Side-chain substitutions in a nanobody modelled against a Bacteroidota sorting domain

The site on this target, a secretion system C-terminal sorting domain-containing protein from Bacteroidota, posed a problem of mixed chemistry. Its strands and loops placed nonpolar side chains beside a histidine, acidic groups and exposed backbone, so a binder had to cover oily surface while accommodating polar neighbours. All structures were computed, and every verdict on binding is a prediction drawn from a modelled interface, not a measurement.

Target sequence: MVRISIFDLENDLLEQGLSSDHSDNSMLEIYPNPTSSSIRIKNLFSTFEQSAFILYDMTGRVVMKHQIPNGIFTFELDLGMLANGVYQLQIRTANTLQTRKIILEH

Starting nanobody sequence: EVQLQESGGGLVQAGGSLRLSCAASGSDFDGNTMGWYRQAPGKQREVVAVIPDRILRAYVDSVKGRFTISRDNAKNTVYLQMNSLKPEDTAVYYCNVRDEDDPDNEEWGKGTLVTVSS

Backbone model:
Amino acid sequence: MVRISIFDLENDLLEQGLSSDHSDNSMLEIYPNPTSSSIRIKNLFSTFEQSAFILYDMTGRVVMKHQIPNGIFTFELDLGMLANGVYQLQIRTANTLQTRKIILEH
Amino acid sequence: EVQLQESGGGLVQAGGSLRLSCAASGSDFDGNTMGWYRQAPGKQREVVAVIPDRILRAYVDSVKGRFTISRDNAKNTVYLQMNSLKPEDTAVYYCNVRDEDDPDNEEWGKGTLVTVSS
Repeated sequence: MVRISIFDLENDLLEQGLSSDHSDNSMLEIYPNPTSSSIRIKNLFSTFEQSAFILYDMTGRVVMKHQIPNGIFTFELDLGMLANGVYQLQIRTANTLQTRKIILEH
Repeated sequence: EVQLQESGGGLVQAGGSLRLSCAASGSDFDGNTMGWYRQAPGKQREVVAVIPDRILRAYVDSVKGRFTISRDNAKNTVYLQMNSLKPEDTAVYYCNVRDEDDPDNEEWGKGTLVTVSS
């Protein structure tokens, strides 16, 4: 007898649960991007907890790295003193790591 | 030791604006992160805004779009521009400086009262 087990169906849902990680990524709003000066980062569902924010330039050099108090929903980065180019913003929590490309054109 | 002095609090009608200032003085100003916190009567002290450096600013959601934190390094002063004030913004506002690498190394101001009447 050939049956698709409930285990296999749950594994497929767990692989689509990588979409859940993607959903967590889509719950961050980052705008404007491209930006001419500043960006705003908002967590739509929850506050950032035990979070570090790390900004890298194109060469992989750390431009900024900070720990953030719990309870914050919205962050703003003022990039006005940085050179035009592509940056990578990394948001690290105890349980997650999210990376976003930021395009600065001023 | 860093000493912090807040100013700019007062009574204002809803929809009004205030600008808080916090001047840091002393020979040992070692905090990289400055911020504003507030405590309403009967409530716990809550973060309002922090400014760890010239790039990053962070705000609690209830003040988004209304409050702006800024910093003048030449004057060792942090500011909180508060626009479109609401009665629920009524609280004592405290300035804070904190060493990010040593969280036990922080200082608080004595607070400045903001009262927003309807």

Residues are numbered sequentially along each chain, not by an antibody scheme. In the starting model, the binder's CDR2 lay along a target strand, with Ile55, Arg57 and Tyr59 making backbone hydrogen bonds to the target's Asp78, Glu76 and Thr74, respectively. The binder's Asp53 and, from CDR3, Glu100 hydrogen-bonded to the target's His66. Every substitution below was made in the binder, on the best design so far.

The first design combined I55T and R57K in CDR2 and was expected to hurt binding severely. The binder's Ile55 had packed against the target's Met64 and Leu77, while its Arg57 had formed a salt bridge with the target's Asp78. The variant had no reliably modelled pose. A smaller, more polar threonine might have covered the nonpolar patch poorly, but the two effects could not be separated.

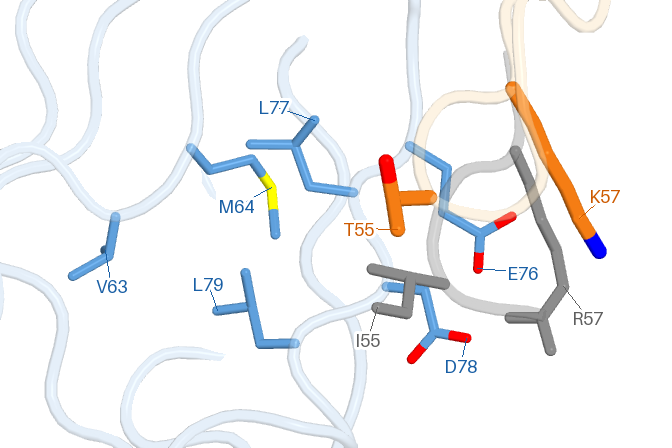
I55T and R57K near the target's Met64, Glu76, Leu77 and Asp78, with old side chains gray, new ones orange and target residues blue. The close-ups each come from a single predicted structure, whose polar contacts are dashed; the description keeps to bonds found in a majority of the models.

I55K with L56Y was also expected to hurt greatly. The binder's Leu56 had rested among the target's Met64, His66, Ile68, Phe75 and Leu77, and no dependable arrangement emerged after the change. Placing a charge and a bulky phenol on this largely hydrophobic surface was plausibly costly, though either could have been responsible.

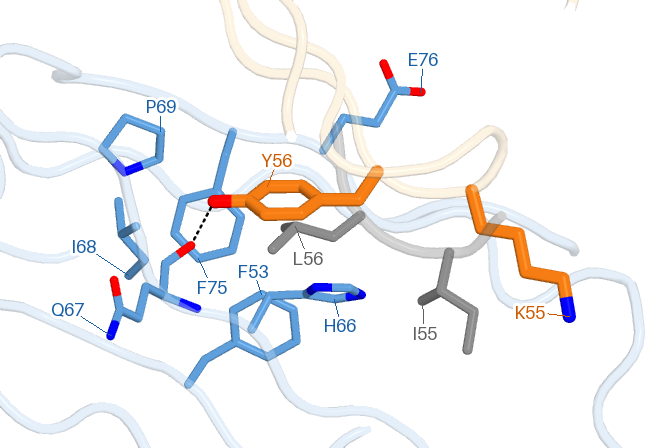
L56Y and I55K with the target's Phe53, His66, Ile68 and Phe75.

P52F, in CDR2, was expected to help. Proline had packed only against the target's His66, whereas phenylalanine also reached Ile68 and Pro69, and the binder's framework Val47 gained contact with the target's Gly71. The ring's wider nonpolar coverage apparently outweighed the loss of the binder's Arg57 salt bridge and of its Leu56 contact with the target's Met64. P52F was carried forward.

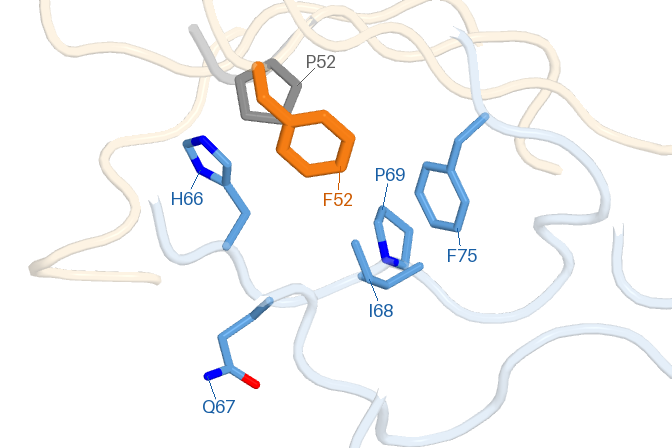
P52F beside the target's His66, Ile68, Pro69 and Phe75.

A further gain was expected from I55M. Methionine kept the backbone hydrogen bond to the target's Asp78 and the packing on Met64, but traded side-chain contact with Asp78 for contact with Leu82. The binder's Leu56 also regained the target's Met64. A longer, flexible nonpolar chain seemed better able to reach the hydrophobic surface, and this became the best design so far.

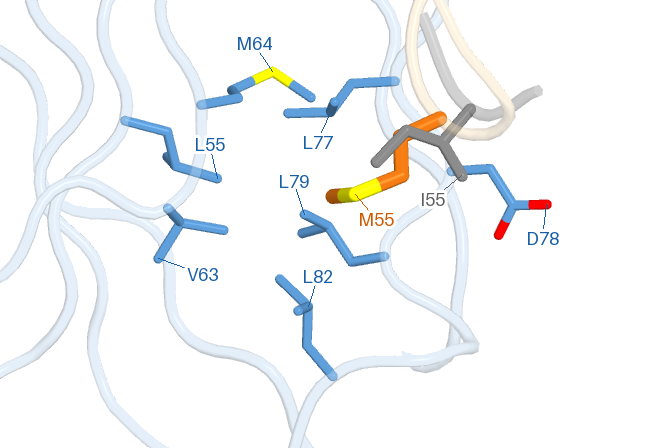
I55M among the target's Met64, Leu77, Asp78 and Leu82.

Pairing F52N with R57F was expected to hurt badly. No trustworthy pose remained to show what became of the binder's Phe52 contacts with the target's His66, Ile68 and Pro69, or of its Arg57 backbone bond to the target's Glu76. The design removed a ring from a mostly nonpolar patch and added one beside an acidic residue, and either change might have been unfavorable.

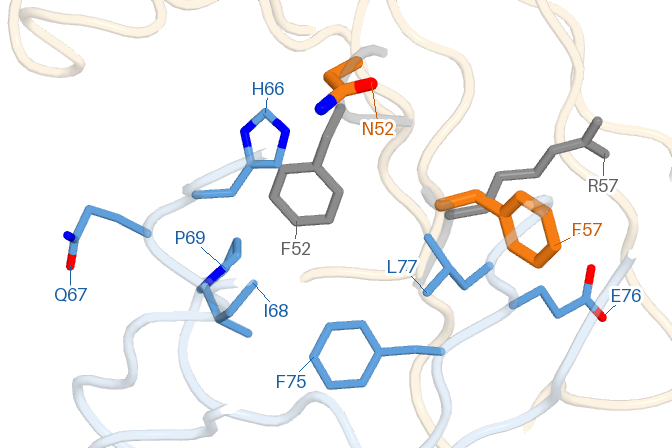
R57F and F52N, laid onto the earlier design's pose, with the target's His66, Ile68, Pro69 and Glu76.

N32Y, in CDR1, was expected to make no real difference. Neither asparagine nor tyrosine held a steady contact with the target, so the larger ring apparently had nothing to cover. It was not retained.

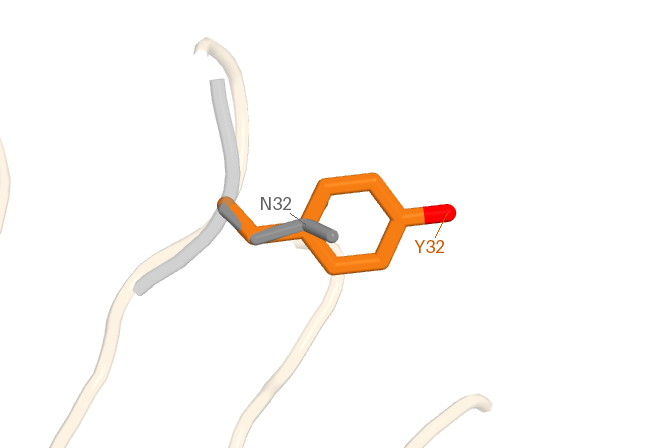
N32Y, with no target residue close enough to be drawn.

The neighbouring G31P likewise left predicted binding about the same. Proline restricts a backbone far more than glycine does, but this CDR1 position made no lasting contact with the target in either form, and glycine stayed.

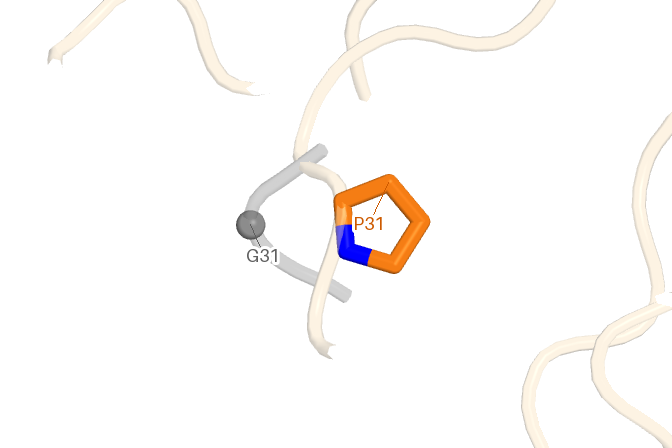
G31P, with the old binder laid onto the new pose and no target residue near enough to draw.

R57H was expected to hurt substantially. Arginine had made a backbone hydrogen bond to the target's Glu76, whereas histidine only grazed Glu76, Leu77 and Asp78. The binder's Tyr59 also lost a backbone bond that it had by then formed with the target's Phe73. Because the lost bonds belonged to the main chain, the short, mostly uncharged ring probably acted indirectly, by unsettling the pairing of the strands.

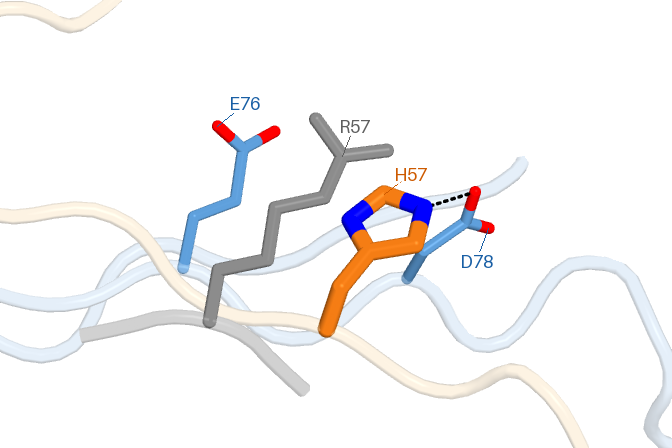
R57H next to the target's Glu76 and Asp78.

For L56D, the expectation was again a large loss. Leucine had been nestled among the target's Phe53, Met64, His66, Phe75 and Leu77, and the aspartate variant could not be placed with confidence. Burying a carboxylate there would mean stripping away its water while giving up hydrophobic packing, a likely reason for the result.

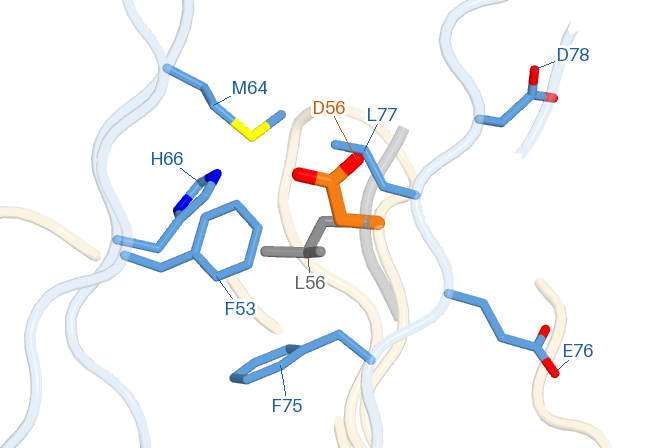
L56D, laid onto the earlier design's pose, amid the target's Phe53, Met64, His66, Phe75 and Leu77.

R54E and A58G, introduced together in CDR2, were expected to help. The binder's Arg54 had packed against the target's Met81, while glutamate found no steady partner. Its Ala58 had packed against the target's Ile72 and Phe75, while glycine only brushed these and Thr74. The contacts did not explain the gain, and neither substitution could be credited alone. Both were carried forward.

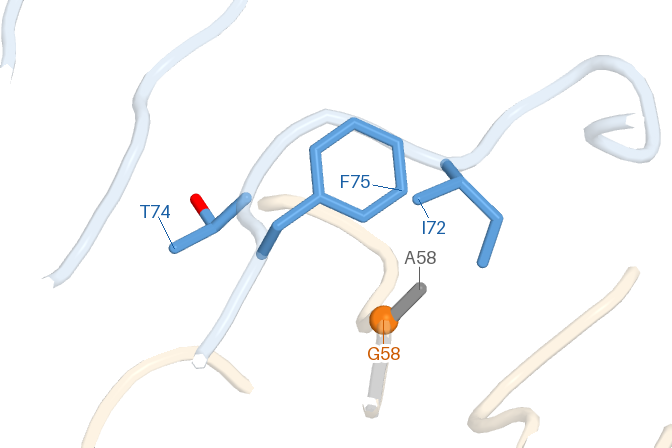
A58G facing the target's Ile72, Thr74 and Phe75.

G31P combined with T33P was expected neither to help nor to hurt. The binder's position 31 again had no stable contact, and proline at 33 came only marginally against the target's His66, where threonine had made no steady contact. CDR1 appeared peripheral, and the pair was left out.

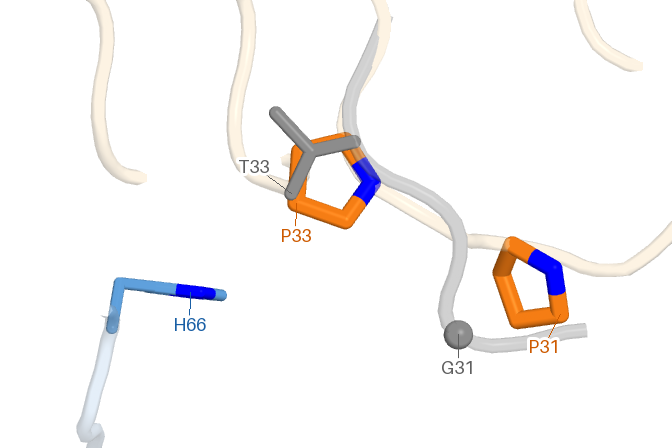
T33P and G31P with the target's His66.

R57K, now on its own, was expected to be essentially neutral. Lysine preserved the backbone hydrogen bond to the target's Glu76, suggesting that another long, flexible, positive side chain could serve beside this acidic strand. This cast suspicion on I55T in the first design, although the surrounding sequence had since changed. Arginine was kept.

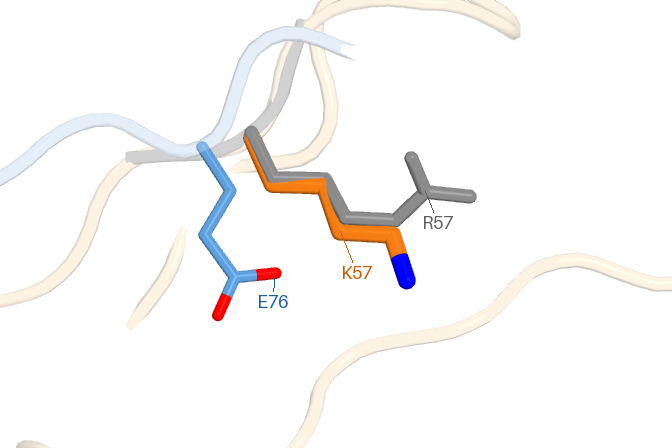
R57K alongside the target's Glu76.

Y59T, in CDR2, was expected to hurt. Tyrosine had made backbone hydrogen bonds to the target's Phe73 and Thr74 and packed against Glu76, but threonine was only loosely in touch with Ile72 and Thr74. A new contact between the binder's Val50 and the target's Ile72 did not compensate. The ring may have helped hold this end of the strand in place.

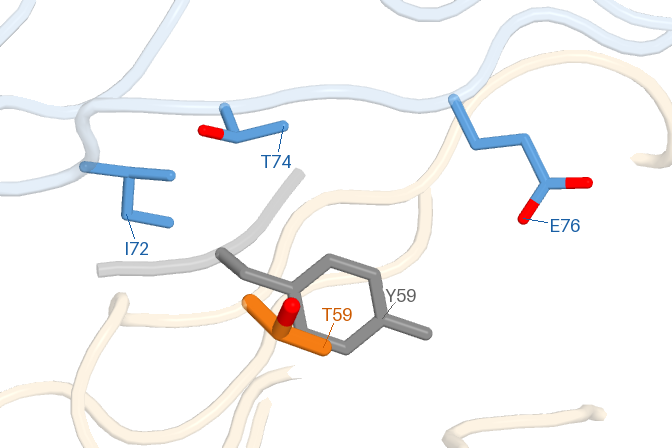
Y59T with the target's Ile72, Thr74 and Glu76.

A heavy penalty was expected for G58Y. Tyrosine packed against the target's Ile72, Thr74 and Phe75, which glycine had hardly reached. However, the binder's Val47 lost the target's Gly71 and Ile72, and its Tyr59 lost the backbone bond to the target's Phe73. The ring seemed to act as a wedge, making local contacts at its neighbours' expense.

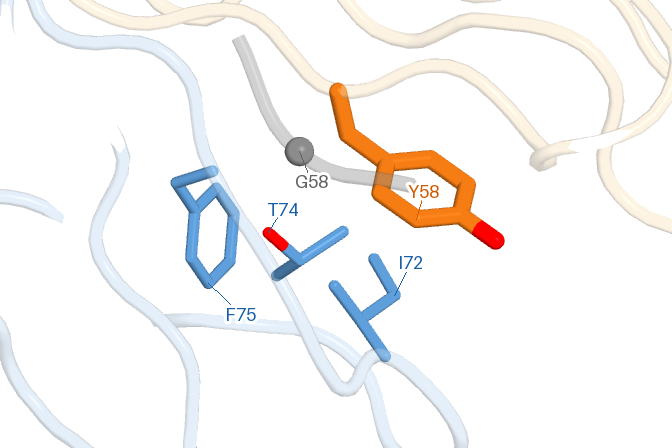
G58Y against the target's Ile72, Thr74 and Phe75.

D53G with Y59L was expected to hurt markedly. The binder's Asp53 had hydrogen-bonded to the target's His66, and its Tyr59 had paired with the target's Phe73 and Thr74. The variant yielded no convincing pose. Disturbing both anchors of CDR2 at once might explain this, but the share of each remained unknown.

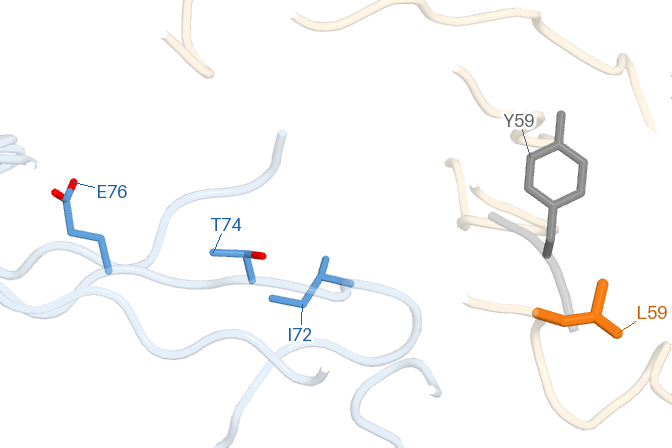
Y59L near the target's Ile72, Thr74 and Glu76.

M55D together with E100Q was expected to hurt a great deal. Aspartate kept the backbone bond to the target's Asp78, but gave up methionine's packing on Met64, Leu77 and Leu82 and brought a negative charge close to that of Asp78. Glutamine in CDR3 still hydrogen-bonded to the target's His66, though it no longer packed there, and its bond to the target backbone moved from Gln67 to Lys65. The binder's Asp53 also stopped packing on His66, while its Val50 gained the target's Ile72. Repulsion and lost nonpolar burial at 55 offered a plausible explanation, although neither substitution was tested alone.

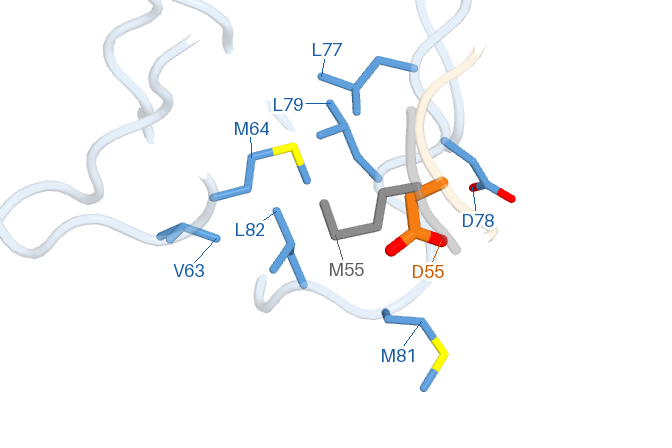
M55D with the target's Met64, Leu77, Asp78 and Leu82.

F52Y was expected to hurt, despite adding only a hydroxyl group. Phenylalanine by then packed against the target's His66, Ile68, Pro69 and Phe75, and tyrosine kept these contacts except for Pro69. The polar tip may have shifted the ring within its mostly nonpolar surroundings.

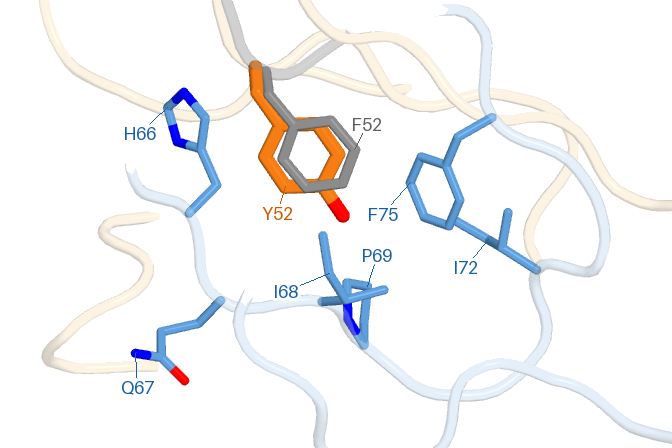
F52Y among the target's His66, Ile68, Pro69 and Phe75.

L56T brought a large expected loss. Threonine still met the target's Phe53, His66 and Leu77, but no longer reached Met64 or Phe75. The binder's Glu100 stopped packing on the target's His66, while its Val50 gained the target's Ile72. As with aspartate, a shorter, more polar side chain appeared unable to fill the space that leucine had occupied.

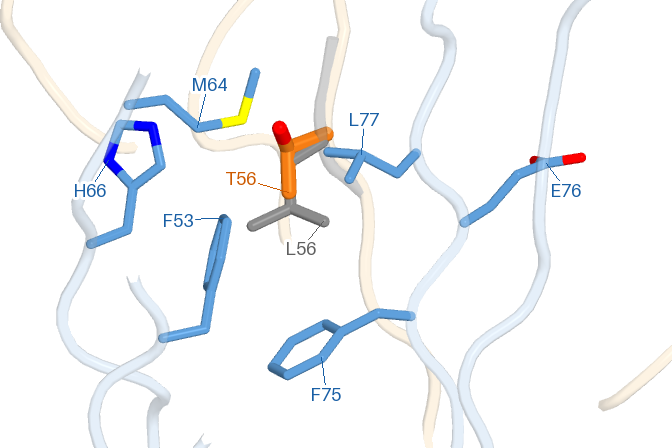
L56T with the target's Phe53, Met64, His66, Phe75 and Leu77.

F52L combined with E100I was expected to hurt severely. Leucine retained the target's His66, Pro69 and Phe75 and added a hydrogen bond from its backbone to His66, but lost Ile68. Isoleucine still packed on the target's His66 but could not make glutamate's hydrogen bonds to that residue and the Gln67 backbone. The binder's Tyr59 also lost its bond to the target's Phe73. Both reduced packing and lost polar bonds could have contributed.

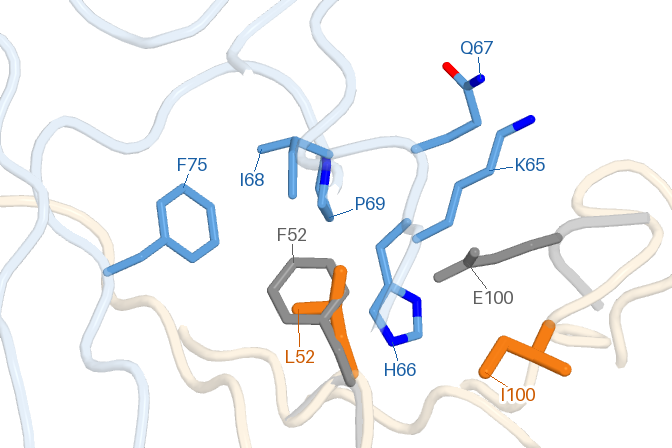
F52L and E100I around the target's His66, Gln67, Ile68, Pro69 and Phe75.

The best design overall carried P52F, R54E, I55M and A58G. It had a confidently modelled interface and was predicted to bind far better than the starting nanobody.

Final nanobody sequence: EVQLQESGGGLVQAGGSLRLSCAASGSDFDGNTMGWYRQAPGKQREVVAVIFDEMLRGYVDSVKGRFTISRDNAKNTVYLQMNSLKPEDTAVYYCNVRDEDDPDNEEWGKGTLVTVSS

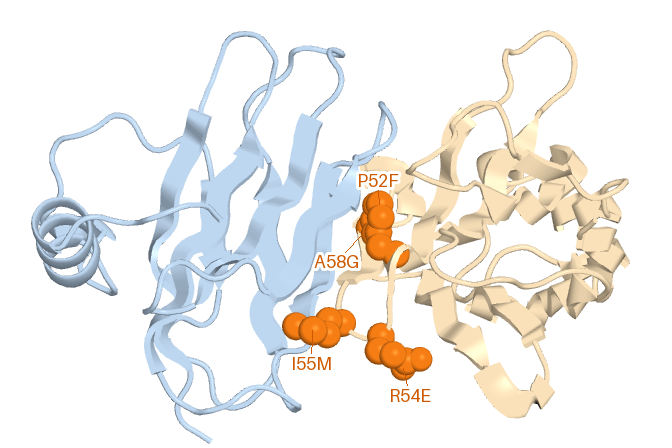
The whole final complex, with the target pale blue, the binder pale orange and the side chains that differ from the start as orange spheres.

For this target, the predictions favored a CDR2 that paired its backbone with the target's strand from Phe73 to Asp78, through binder positions 55, 57 and 59, and covered the adjoining surface with nonpolar side chains. The preferred binder residues were phenylalanine at 52, against the target's His66, Ile68, Pro69 and Phe75; methionine at 55, against its Met64, Leu77 and Leu82; and leucine at 56, among its Phe53, Met64, His66, Phe75 and Leu77. Along the binder's strand, the models favored arginine or lysine at 57, a very small residue at 58 and tyrosine at 59. The binder's Asp53 and Glu100 supplied hydrogen bonds to the target's His66, although their importance, like that of Glu54, was never isolated. Framework Val47, Asp61 and Lys64 added packing on the target's Gly71 to Thr74.

The predictions argued against short polar or charged side chains at binder positions 55 and 56, a hydroxyl on the ring at 52, histidine at 57, bulk at 58 and shortening to threonine at 59. The CDR1 substitutions offered no predicted benefit, and added contact was not favored where it came at the cost of the backbone pairing.